The target is the head-tail connector protein from Fructilactobacillus, and the binder is an antibody Fv made of a VH and a VL chain.

Target sequence (possibly one domain of the protein): MFNYQLDNDETLEEFKNFMNILSDNDDSICRMCLKAAESYVQNAIGFELPSFYAKGSDAYDLYKQAVFAFAGTNFTNRIAYADSAQYESNLTGKSYIGSLRGMYLIELENAEKAGDKG

Starting Fv, the first template: VH: EVQLVESGGGLVQPGGSLRLSCAASGFTISDYYMHWVRQSPGKGLEWVARINPNIGKIRYADSVKGRFTISADTSKNTAYLQMNSLRAEDTAIYYCSRTDWSDYKQKEYWGQGTLVTVSS VL: DIQMTQSPILLSASVGDRVTITCRASQDISNNLAWYQQRTNGSPRLLIYSASYLASGVPSRFSGSRSGTDFTLTISSLQPEDIADYYCQQHYDVPRTFGAGTKVEIK

The two are predicted to dock like this:
Amino acid sequence: MFNYQLDNDETLEEFKNFMNILSDNDDSICRMCLKAAESYVQNAIGFELPSFYAKGSDAYDLYKQAVFAFAGTNFTNRIAYADSAQYESNLTGKSYIGSLRGMYLIELENAEKAGDKG
Amino acid sequence: EVQLVESGGGLVQPGGSLRLSCAASGFTISDYYMHWVRQSPGKGLEWVARINPNIGKIRYADSVKGRFTISADTSKNTAYLQMNSLRAEDTAIYYCSRTDWSDYKQKEYWGQGTLVTVSS
Amino acid sequence: DIQMTQSPILLSASVGDRVTITCRASQDISNNLAWYQQRTNGSPRLLIYSASYLASGVPSRFSGSRSGTDFTLTISSLQPEDIADYYCQQHYDVPRTFGAGTKVEIK
Repeated sequence: MFNYQLDNDETLEEFKNFMNILSDNDDSICRMCLKAAESYVQNAIGFELPSFYAKGSDAYDLYKQAVFAFAGTNFTNRIAYADSAQYESNLTGKSYIGSLRGMYLIELENAEKAGDKG
Repeated sequence: EVQLVESGGGLVQPGGSLRLSCAASGFTISDYYMHWVRQSPGKGLEWVARINPNIGKIRYADSVKGRFTISADTSKNTAYLQMNSLRAEDTAIYYCSRTDWSDYKQKEYWGQGTLVTVSS
Repeated sequence: DIQMTQSPILLSASVGDRVTITCRASQDISNNLAWYQQRTNGSPRLLIYSASYLASGVPSRFSGSRSGTDFTLTISSLQPEDIADYYCQQHYDVPRTFGAGTKVEIK
């Protein structure tokens, strides 16, 4: 099963480094922001190929950066579930989603040619 | 070729100290999470400590917190576990391991282990 | 701490059998579960990461799956070299915790 590839302690520490967060006190909030951002990004791209988001995929690093961009917006505003207007104003995150959509369509086409896209 | 070689194990009395070393070759330890994991007879595997040299974060299991110190010396490409106030329950084979936070190299490596026996 | 309950403790099977080992987490850990193999006198070897992805160099007869907090390691056709102890480990949170292990043997 796909979905939350970034909901783990190592990714939390990476996100905290990305945000320059030194304390463990906000870990619960950070995890909520990451989870909400993962859900938003995956909804913006697609669910036909769960392996697209998995660690080890070609898309993983860009996917992680997109999620961090949106999670960072939520954390800065102390919003665990960001409303769509805040996400729509995140130009860096939206650029990443555009690139990821292009990669996703290619991977989906390749899976269809393999005859078992799951 | 990636290798991890643990050393420094031995017999020690309760309350004593040992320093374990994990000499790494074939990669630069500052690029990876380094772990110590121990295995005791009948209890299986137990995670002990982790160091992330890239972001400067260290984590310990509650059972060793305050007694053990994990560290790394990048000039020697070696991780260490300083074990103080040793107890009988610390008797185990101690492994060091490397996790890969790079997407294209999801592979873990483990050393051969070094035995620590805490007995009077 | 997240408890990992692994079963069975001992599994005896014949060469060619389909073998299933299960592990249950005491809370949601998403897909943050790894499976390790340890042969006699050997170090642990990663088989499966993120619940279902094969590690490099692992034979395709090994597979992993998740249903909620229940995780399964399957060996589709048991081979003599698969005699080993098998452990699950959660990588969701610290402290990282392991299951108690499953000894697999050929009868």

Everything here is in silico: the structures are modelled, and each verdict on binding is a prediction drawn from a model's confidence in the interface, not a measurement. Residues are numbered sequentially along each chain.

The first design carries VH Tyr104Phe + VL Asp93Glu. In the template, Tyr104 sits in CDR-H3 and makes only light contact with the target's Gly56 and Ser57, while Asp93, in CDR-L3, forms a salt bridge with the target's Arg31. With Tyr104Phe + Asp93Glu in place, the binder is predicted to underperform the template by a wide margin, so the template stands. The model no longer settles on a reliable complex, which leaves no new contacts to read. Both mutations are conservative, one dropping a hydroxyl and the other adding a methylene, and the contacts don't explain so large a loss.

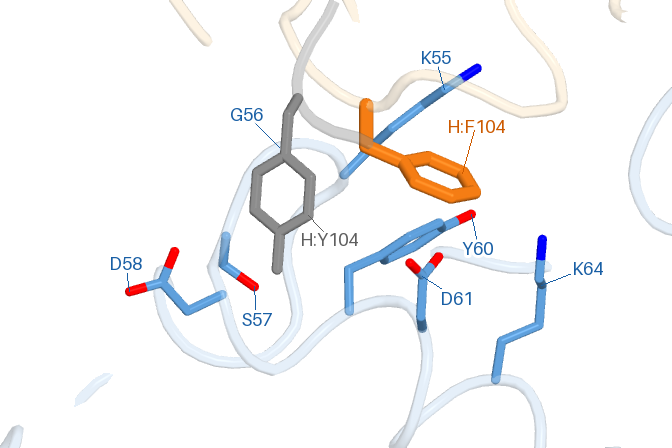
VH Tyr104Phe, with the old side chain in gray, the new one in orange, and target residues including Lys55, Gly56, Ser57 and Asp61 in blue. Throughout, dashed lines are the polar contacts of just the one model drawn; the text counts only contacts that most of the models share.

The next design, again from the starting Fv, combines VH Thr99Val + VH Tyr104Arg + VL Tyr53Arg. Thr99 in CDR-H3 lightly touches the target's Glu10, and Tyr104 sits by Gly56 and Ser57 as before. Tyr53 in CDR-L2 lies against the target's Ser51 and Ala54. The triple variant's engagement with the target likely fades, and badly; the template is kept. Again the model offers no dependable placement. Two aromatic side chains have become charged ones, which may suit these small, uncharged neighbors poorly, but the three mutations can't be separated.

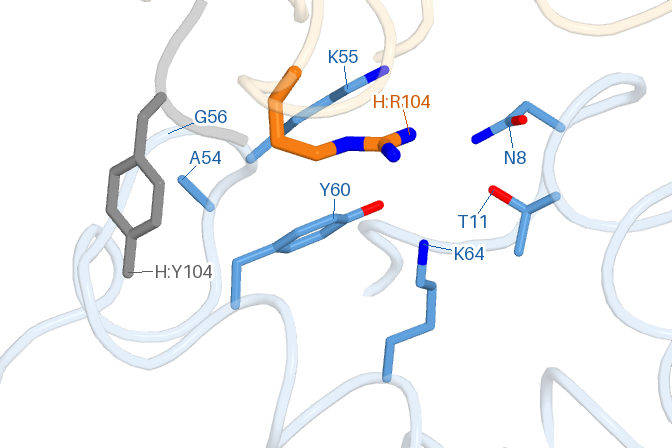
VH Tyr104Arg laid onto the earlier design's pose, near target residues Lys55, Gly56 and Tyr60.

VH Lys57Arg + VH Tyr104Asn + VL Pro95Ala comes next. Lys57, in CDR-H2, rests against the target's Glu13 but also has the like-charged Lys16 close by. Tyr104 keeps its light contacts, and Pro95 in CDR-L3 has no steady target contact. For this variant, the predicted strength of binding shrinks greatly, and the template is unchanged. No trustworthy pose emerges. Lys57Arg preserves the positive charge, so the loss of the Tyr104 ring or of the rigid proline seems a likelier cause, though nothing here isolates either.

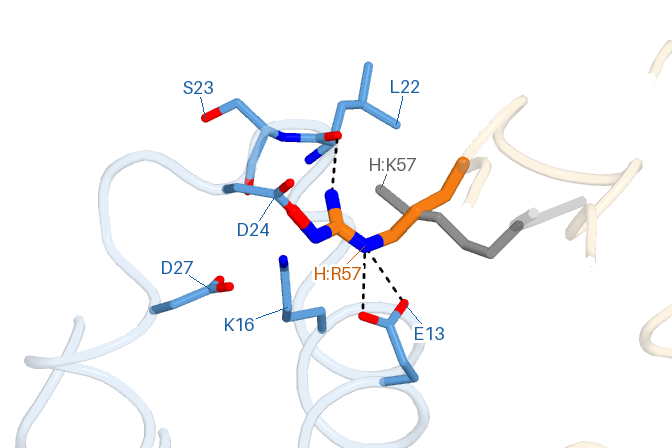
VH Lys57Arg, with target residues Glu13, Lys16 and Asp24 among those drawn.

In VH Arg59Lys + VL Asn32Glu + VL Asp93Lys, all three positions make polar contacts. Arg59 in CDR-H2 forms salt bridges with the target's Glu13 and Asp24, with Lys16 nearby. The Asn32 side chain, in CDR-L1, hydrogen-bonds to the backbone of Asp7 and lies against Asn8. Asp93 pairs with Arg31. This variant is predicted to be a far weaker binder than the template, which carries on. The complex is again modelled without confidence. Charge offers a plausible reason: Glu32 would sit near the target's Asp7, and Lys93 would face Arg31, positive against positive.

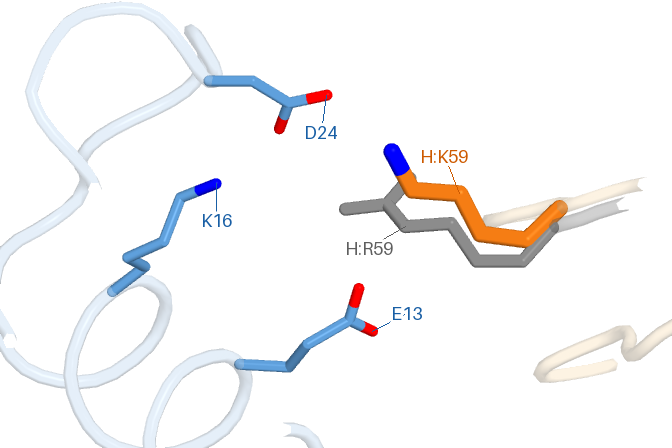
VH Arg59Lys laid onto the earlier design's pose, with target residues Glu13, Lys16 and Asp24.

The following design has VH Tyr33Ser + VH Arg50Pro + VL Asn31Asp. Tyr33 in CDR-H1 lies against the target's Glu10. Arg50 in CDR-H2 makes salt bridges with Asp9 and Glu13, and Asn31 in CDR-L1 lightly touches Tyr4 and Gln5. Predicted binding by this variant trails that of the template by a long way, and the template stays. There is no interface firm enough to interpret. Arg50Pro removes a positive charge that faced two acids, which probably hurts, but Tyr33Ser also strips away a ring, and the shares can't be divided.

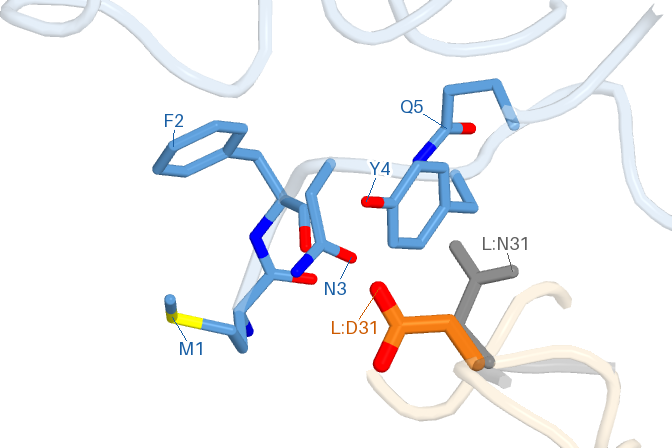
VL Asn31Asp laid onto the earlier design's pose, near target residues Asn3, Tyr4 and Gln5.

Next is VH Tyr33Phe + VH Lys57Tyr + VL His91Thr. Tyr33 and Lys57 begin with the contacts already described, against Glu10 and Glu13 respectively; His91 in CDR-L3 lightly touches the target's Asn8 and Asp9. With these three in place, the binder is predicted to match the template, so the mutations are not carried forward. Phe33 now reaches Glu10, Glu13 and Glu14. Tyr57 lies against Glu13 and Lys16, and its side chain hydrogen-bonds to the backbone of Ile21. Thr91 touches what His91 did. Elsewhere, VH His35 and Thr99 gain hydrogen bonds to Glu10, and Trp101 rests on Glu14. Tyr57 escapes the repulsion from Lys16 but gives up lysine's attraction to Glu13, which may be why the richer contacts bring no net gain.

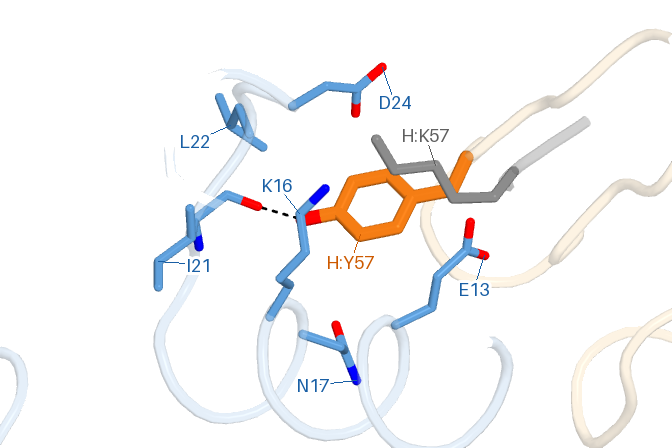
VH Lys57Tyr, with target residues Glu13, Lys16 and Ile21 among those drawn.

VH Arg50Lys + VH Ile55Asp changes two CDR-H2 positions. Arg50 bridges Asp9 and Glu13, and Ile55 lies against Glu13 and Asn17. The Arg50Lys + Ile55Asp variant's engagement with the target likely remains steady, and the template is retained. Lys50 keeps the salt bridge with Asp9 but not the one with Glu13, Asp55 has only a light touch on Asn17, and VL Asn32 gains a hydrogen bond to Asn8. Lysine's retained positive charge may preserve the essential part of position 50's role. Why the weakened contact at position 55 costs nothing is unclear.

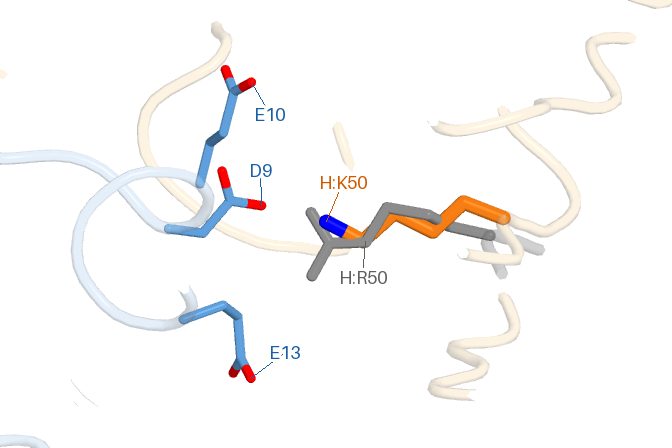
VH Arg50Lys, with target residues Asp9, Glu10 and Glu13.

VH Lys57Arg + VH Thr99Val + VL Asp93Glu brings together three mutations already seen in other company. The template contacts are Lys57 with Glu13, Thr99 lightly with Glu10, and Asp93 in its salt bridge with Arg31. For this variant, the expected strength of binding shrinks, and the template holds. This time there is a pose to inspect. Arg57 contacts Glu13 and Lys16 and forms a salt bridge with Glu13, though Lys16 still repels it. Val99 keeps the light contact with Glu10. Glu93 only grazes Asp9 and Arg31, and its salt bridge is gone. That lost charge pair is the clearest deficit, and so a reasonable suspect.

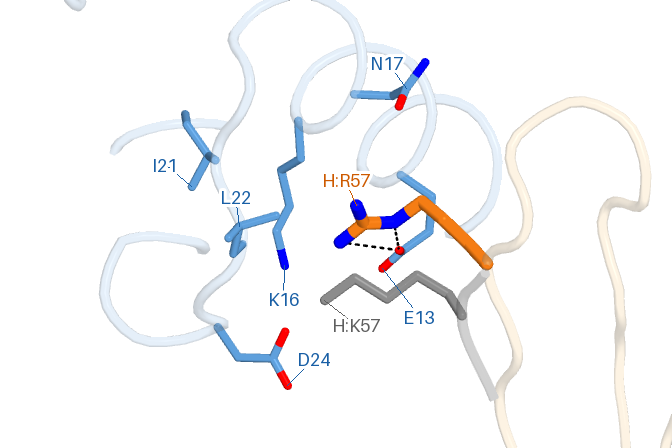
VH Lys57Arg, with target residues Glu13, Lys16 and Asp24 among those drawn.

VH Arg50Ile + VL Asn32Gln + VL Tyr92Leu follows. Arg50 holds Asp9 and Glu13, and Asn32 holds the Asp7 backbone and lies against Asn8. Tyr92 in CDR-L3 rests on Asp7 and Arg31, while its own backbone hydrogen-bonds to the backbone of Asp9 and to Arg31. This variant is predicted to be a much weaker binder than the template, which remains in use. The model finds no convincing arrangement of the two partners. Isoleucine can't form salt bridges with the acids that Arg50 engages, a likely contributor, but all three altered positions had real contacts to lose.

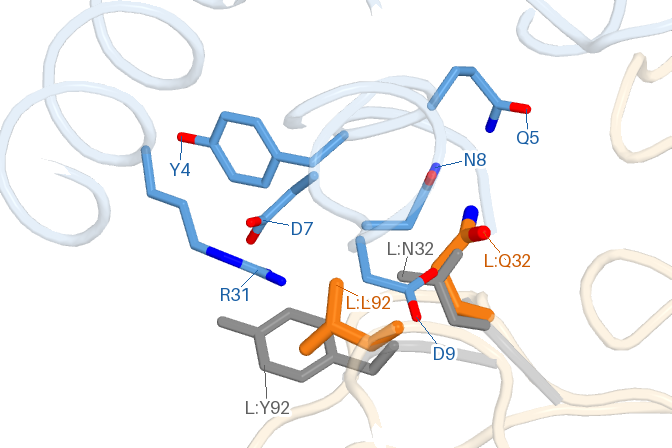
VL Tyr92Leu and Asn32Gln laid onto the earlier design's pose, near target residues Asp7, Asn8, Asp9 and Arg31.

VH Tyr33Phe + VH Ile55Leu is the next pair. Tyr33 lies against Glu10, and Ile55 against Glu13 and Asn17. Predicted binding by the Tyr33Phe + Ile55Leu variant surpasses that of the template, so this Fv becomes the new template. Phe33 still rests on Glu10, and Leu55 on Asn17. VH His35 gains a hydrogen bond to Glu10 and Lys57 a salt bridge with Glu13, while Arg50 gives up its own bridge to Glu13. Both new side chains keep the nonpolar bulk of the old ones, and the gain may come from the improved polar contacts around them; which mutation matters more is unknown.

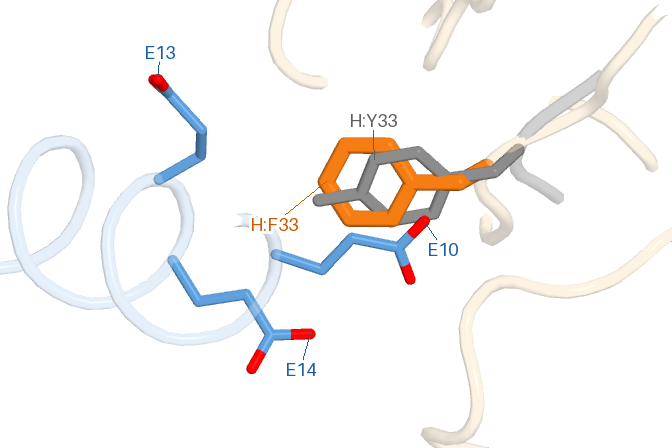
VH Tyr33Phe, with target residues Glu10, Glu13 and Glu14.

On the new template, VH Asp100His + VH Gln106Glu + VL Asp93Glu is tried. Asp100 in CDR-H3 sits uncomfortably near the like-charged Glu10. Gln106, also in CDR-H3, lies against the target's Lys55. Asp93 keeps its salt bridge with Arg31, despite Asp9 nearby. With these mutations in place, the binder is predicted to underperform the template, which is kept. His100 lightly touches Glu10, Glu14 and Lys55, but Glu106 has no lasting contact and Glu93 again loses the salt bridge. Phe33 adds contact with Glu13, and the VL His91 backbone bonds to that of Asp9. Against that, Lys57 loses its bridge to Glu13, and VL Ser30 its contacts with Asp7. The lost Arg31 pairing probably contributes, as part of a broader loosening.

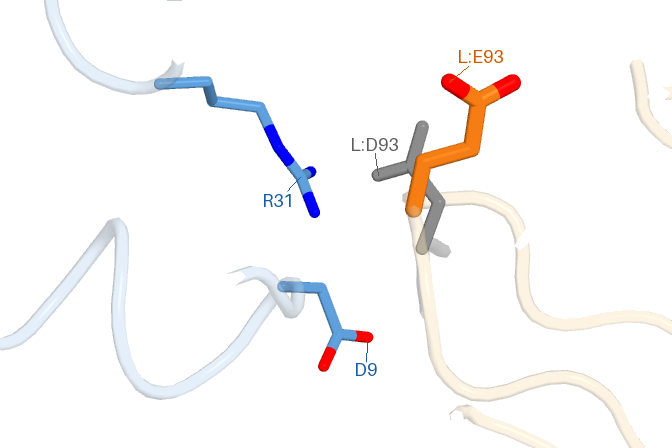
VL Asp93Glu, with target residues Asp9 and Arg31.

VH Thr99Tyr + VL Tyr53Arg + VL Arg96Tyr starts from the same template. Thr99 lightly touches Glu10. Tyr53 hydrogen-bonds to the target's Asn3 and lies against Ser51 and Ala54. Arg96 in CDR-L3 makes salt bridges with Asp9 and Glu10. The triple variant's engagement with the target likely fades, and the template stays put. Tyr99 does no more than Thr99 did, Arg53 finds no stable partner, and Tyr96 hydrogen-bonds to Asp9 and rests on it. Arg50 regains its bridge to Glu13, while Lys57 and VL Ser30 lose packing. The loss of Tyr53's aromatic contact is a plausible cause, but the altered charge at position 96 is tangled up with it.

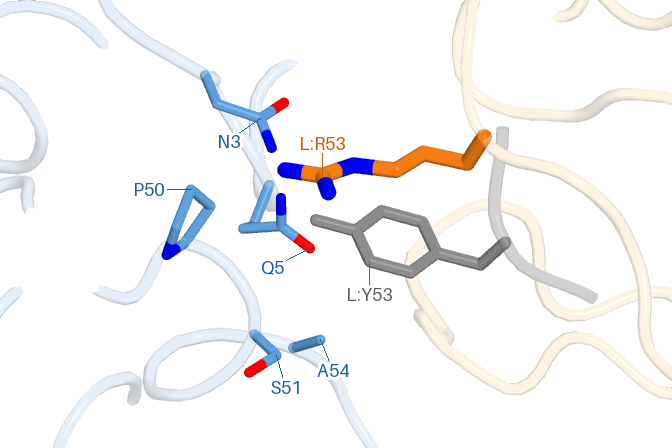
VL Tyr53Arg, with target residues Asn3, Ser51 and Ala54 among those drawn.

VL Tyr49Phe + VL Tyr53Phe removes two hydroxyls. The side chain of Tyr49, a framework residue, hydrogen-bonds to the backbone of Lys55, and Tyr53 has the contacts just described. For this variant, the predicted strength of binding persists, and the template is not replaced. Phe49 touches Ala54 and Lys55 only lightly, while Phe53 lies against Pro50, Ser51 and Ala54. The added nonpolar contact at position 53 may offset the lost hydrogen bonds.

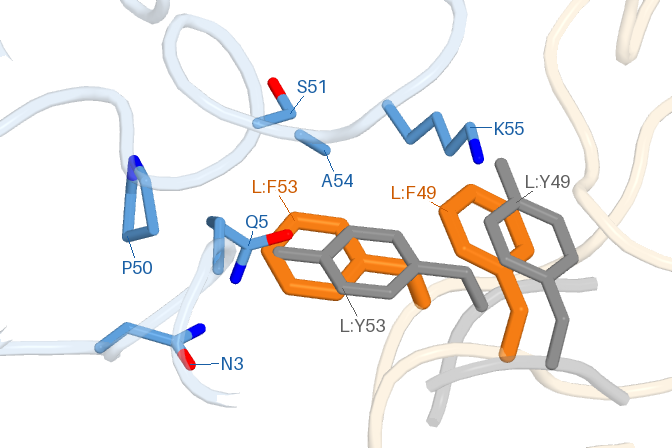
VL Tyr53Phe and Tyr49Phe, with target residues Asn3, Pro50, Ser51, Ala54 and Lys55 among those drawn.

VH Trp101Thr + VL His91Ser + VL Arg96Asn trims three side chains. Trp101 in CDR-H3 lightly touches Lys55, His91 lightly touches Asn8 and Asp9, and Arg96 bridges Asp9 and Glu10. This variant is predicted to be a stronger binder than the template, and takes its place. Thr101 and Ser91 keep the light contacts of their predecessors, Asn96 has no steady contact, and Lys57 loses its bridge to Glu13. On paper the interface has given up charge pairs, so the contacts don't explain the improvement.

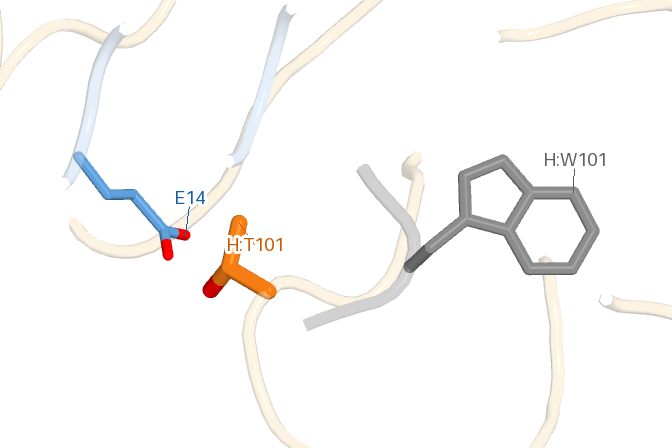
VH Trp101Thr, with the old binder laid onto the new pose and target residue Glu14.

From this newest template comes VH Leu55Asn + VL Tyr92Leu. Leu55 lies against Glu13 and Asn17, and Tyr92 against Asp7 and Arg31, with its backbone bonded to Asp9 and Arg31. Predicted binding by the Leu55Asn + Tyr92Leu variant trails that of the template, which stands. Asn55 hydrogen-bonds to Asn17, and Lys57 recovers its bridge to Glu13. Leu92 keeps its backbone bonds and its contact with Asp7, but its side chain no longer rests on Arg31. Losing the aromatic ring there is a likely part of the cost.

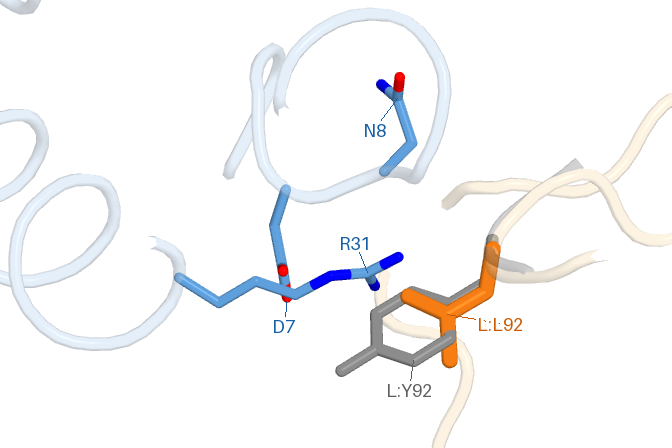
VL Tyr92Leu, with target residues Asp7, Asn8 and Arg31.

The best design is therefore the template carrying VH Tyr33Phe, Ile55Leu and Trp101Thr with VL His91Ser and Arg96Asn. It is predicted to bind far better than the starting Fv, though its modelled interface earns only moderate confidence.

Best design: VH: EVQLVESGGGLVQPGGSLRLSCAASGFTISDYFMHWVRQSPGKGLEWVARINPNLGKIRYADSVKGRFTISADTSKNTAYLQMNSLRAEDTAIYYCSRTDTSDYKQKEYWGQGTLVTVSS VL: DIQMTQSPILLSASVGDRVTITCRASQDISNNLAWYQQRTNGSPRLLIYSASYLASGVPSRFSGSRSGTDFTLTISSLQPEDIADYYCQQSYDVPNTFGAGTKVEIK

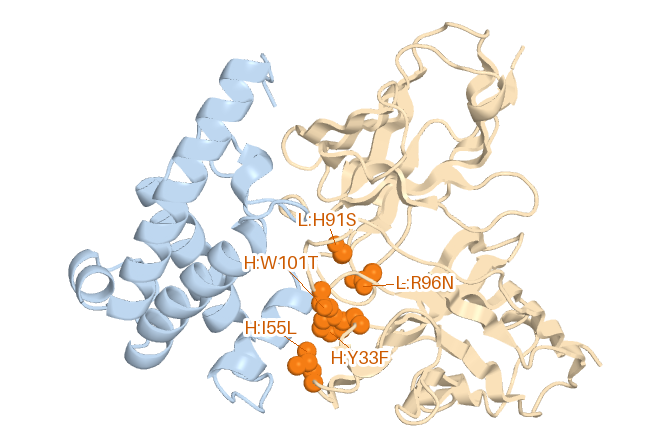
The whole final complex, with the target in pale blue, the binder in pale orange, and the side chains that differ from the start as orange spheres.

What the predictions favor is a binder matched to an acidic helix. VH supplies positive charge to the target's Asp9, Glu13 and Asp24 through Arg50, Lys57 and Arg59. At position 50, lysine seems tolerable, while proline and isoleucine appear only in designs that fail badly. Tyrosine is tolerated at 57; arginine there appears only in weaker designs, always in company. Phe33 gives Glu10 an aromatic neighbor, and a nonpolar Leu55 looks favorable, though the even result with Asp55 makes that preference soft.

On VL, the advice is to keep Asp93 opposite Arg31: glutamate appears in three weaker designs and lysine in another, never alone. Tyr92 is best left aromatic, since both designs with leucine weaken. Position 53 wants an aromatic ring against Ser51 and Ala54, where phenylalanine serves as well as tyrosine but arginine twice accompanies a loss. Asn32 is worth keeping for its contacts with Asp7 and Asn8. VH Tyr104 also merits caution, because all three replacements sit in failed designs, despite its slight contacts.

Above all, the predictions warn against placing acids beside the target's Asp7 or positive charge beside Arg31. Nor is every salt bridge essential: Arg96 gives way to asparagine in the best design. Most mutations traveled in groups, so these preferences are leads to test one at a time.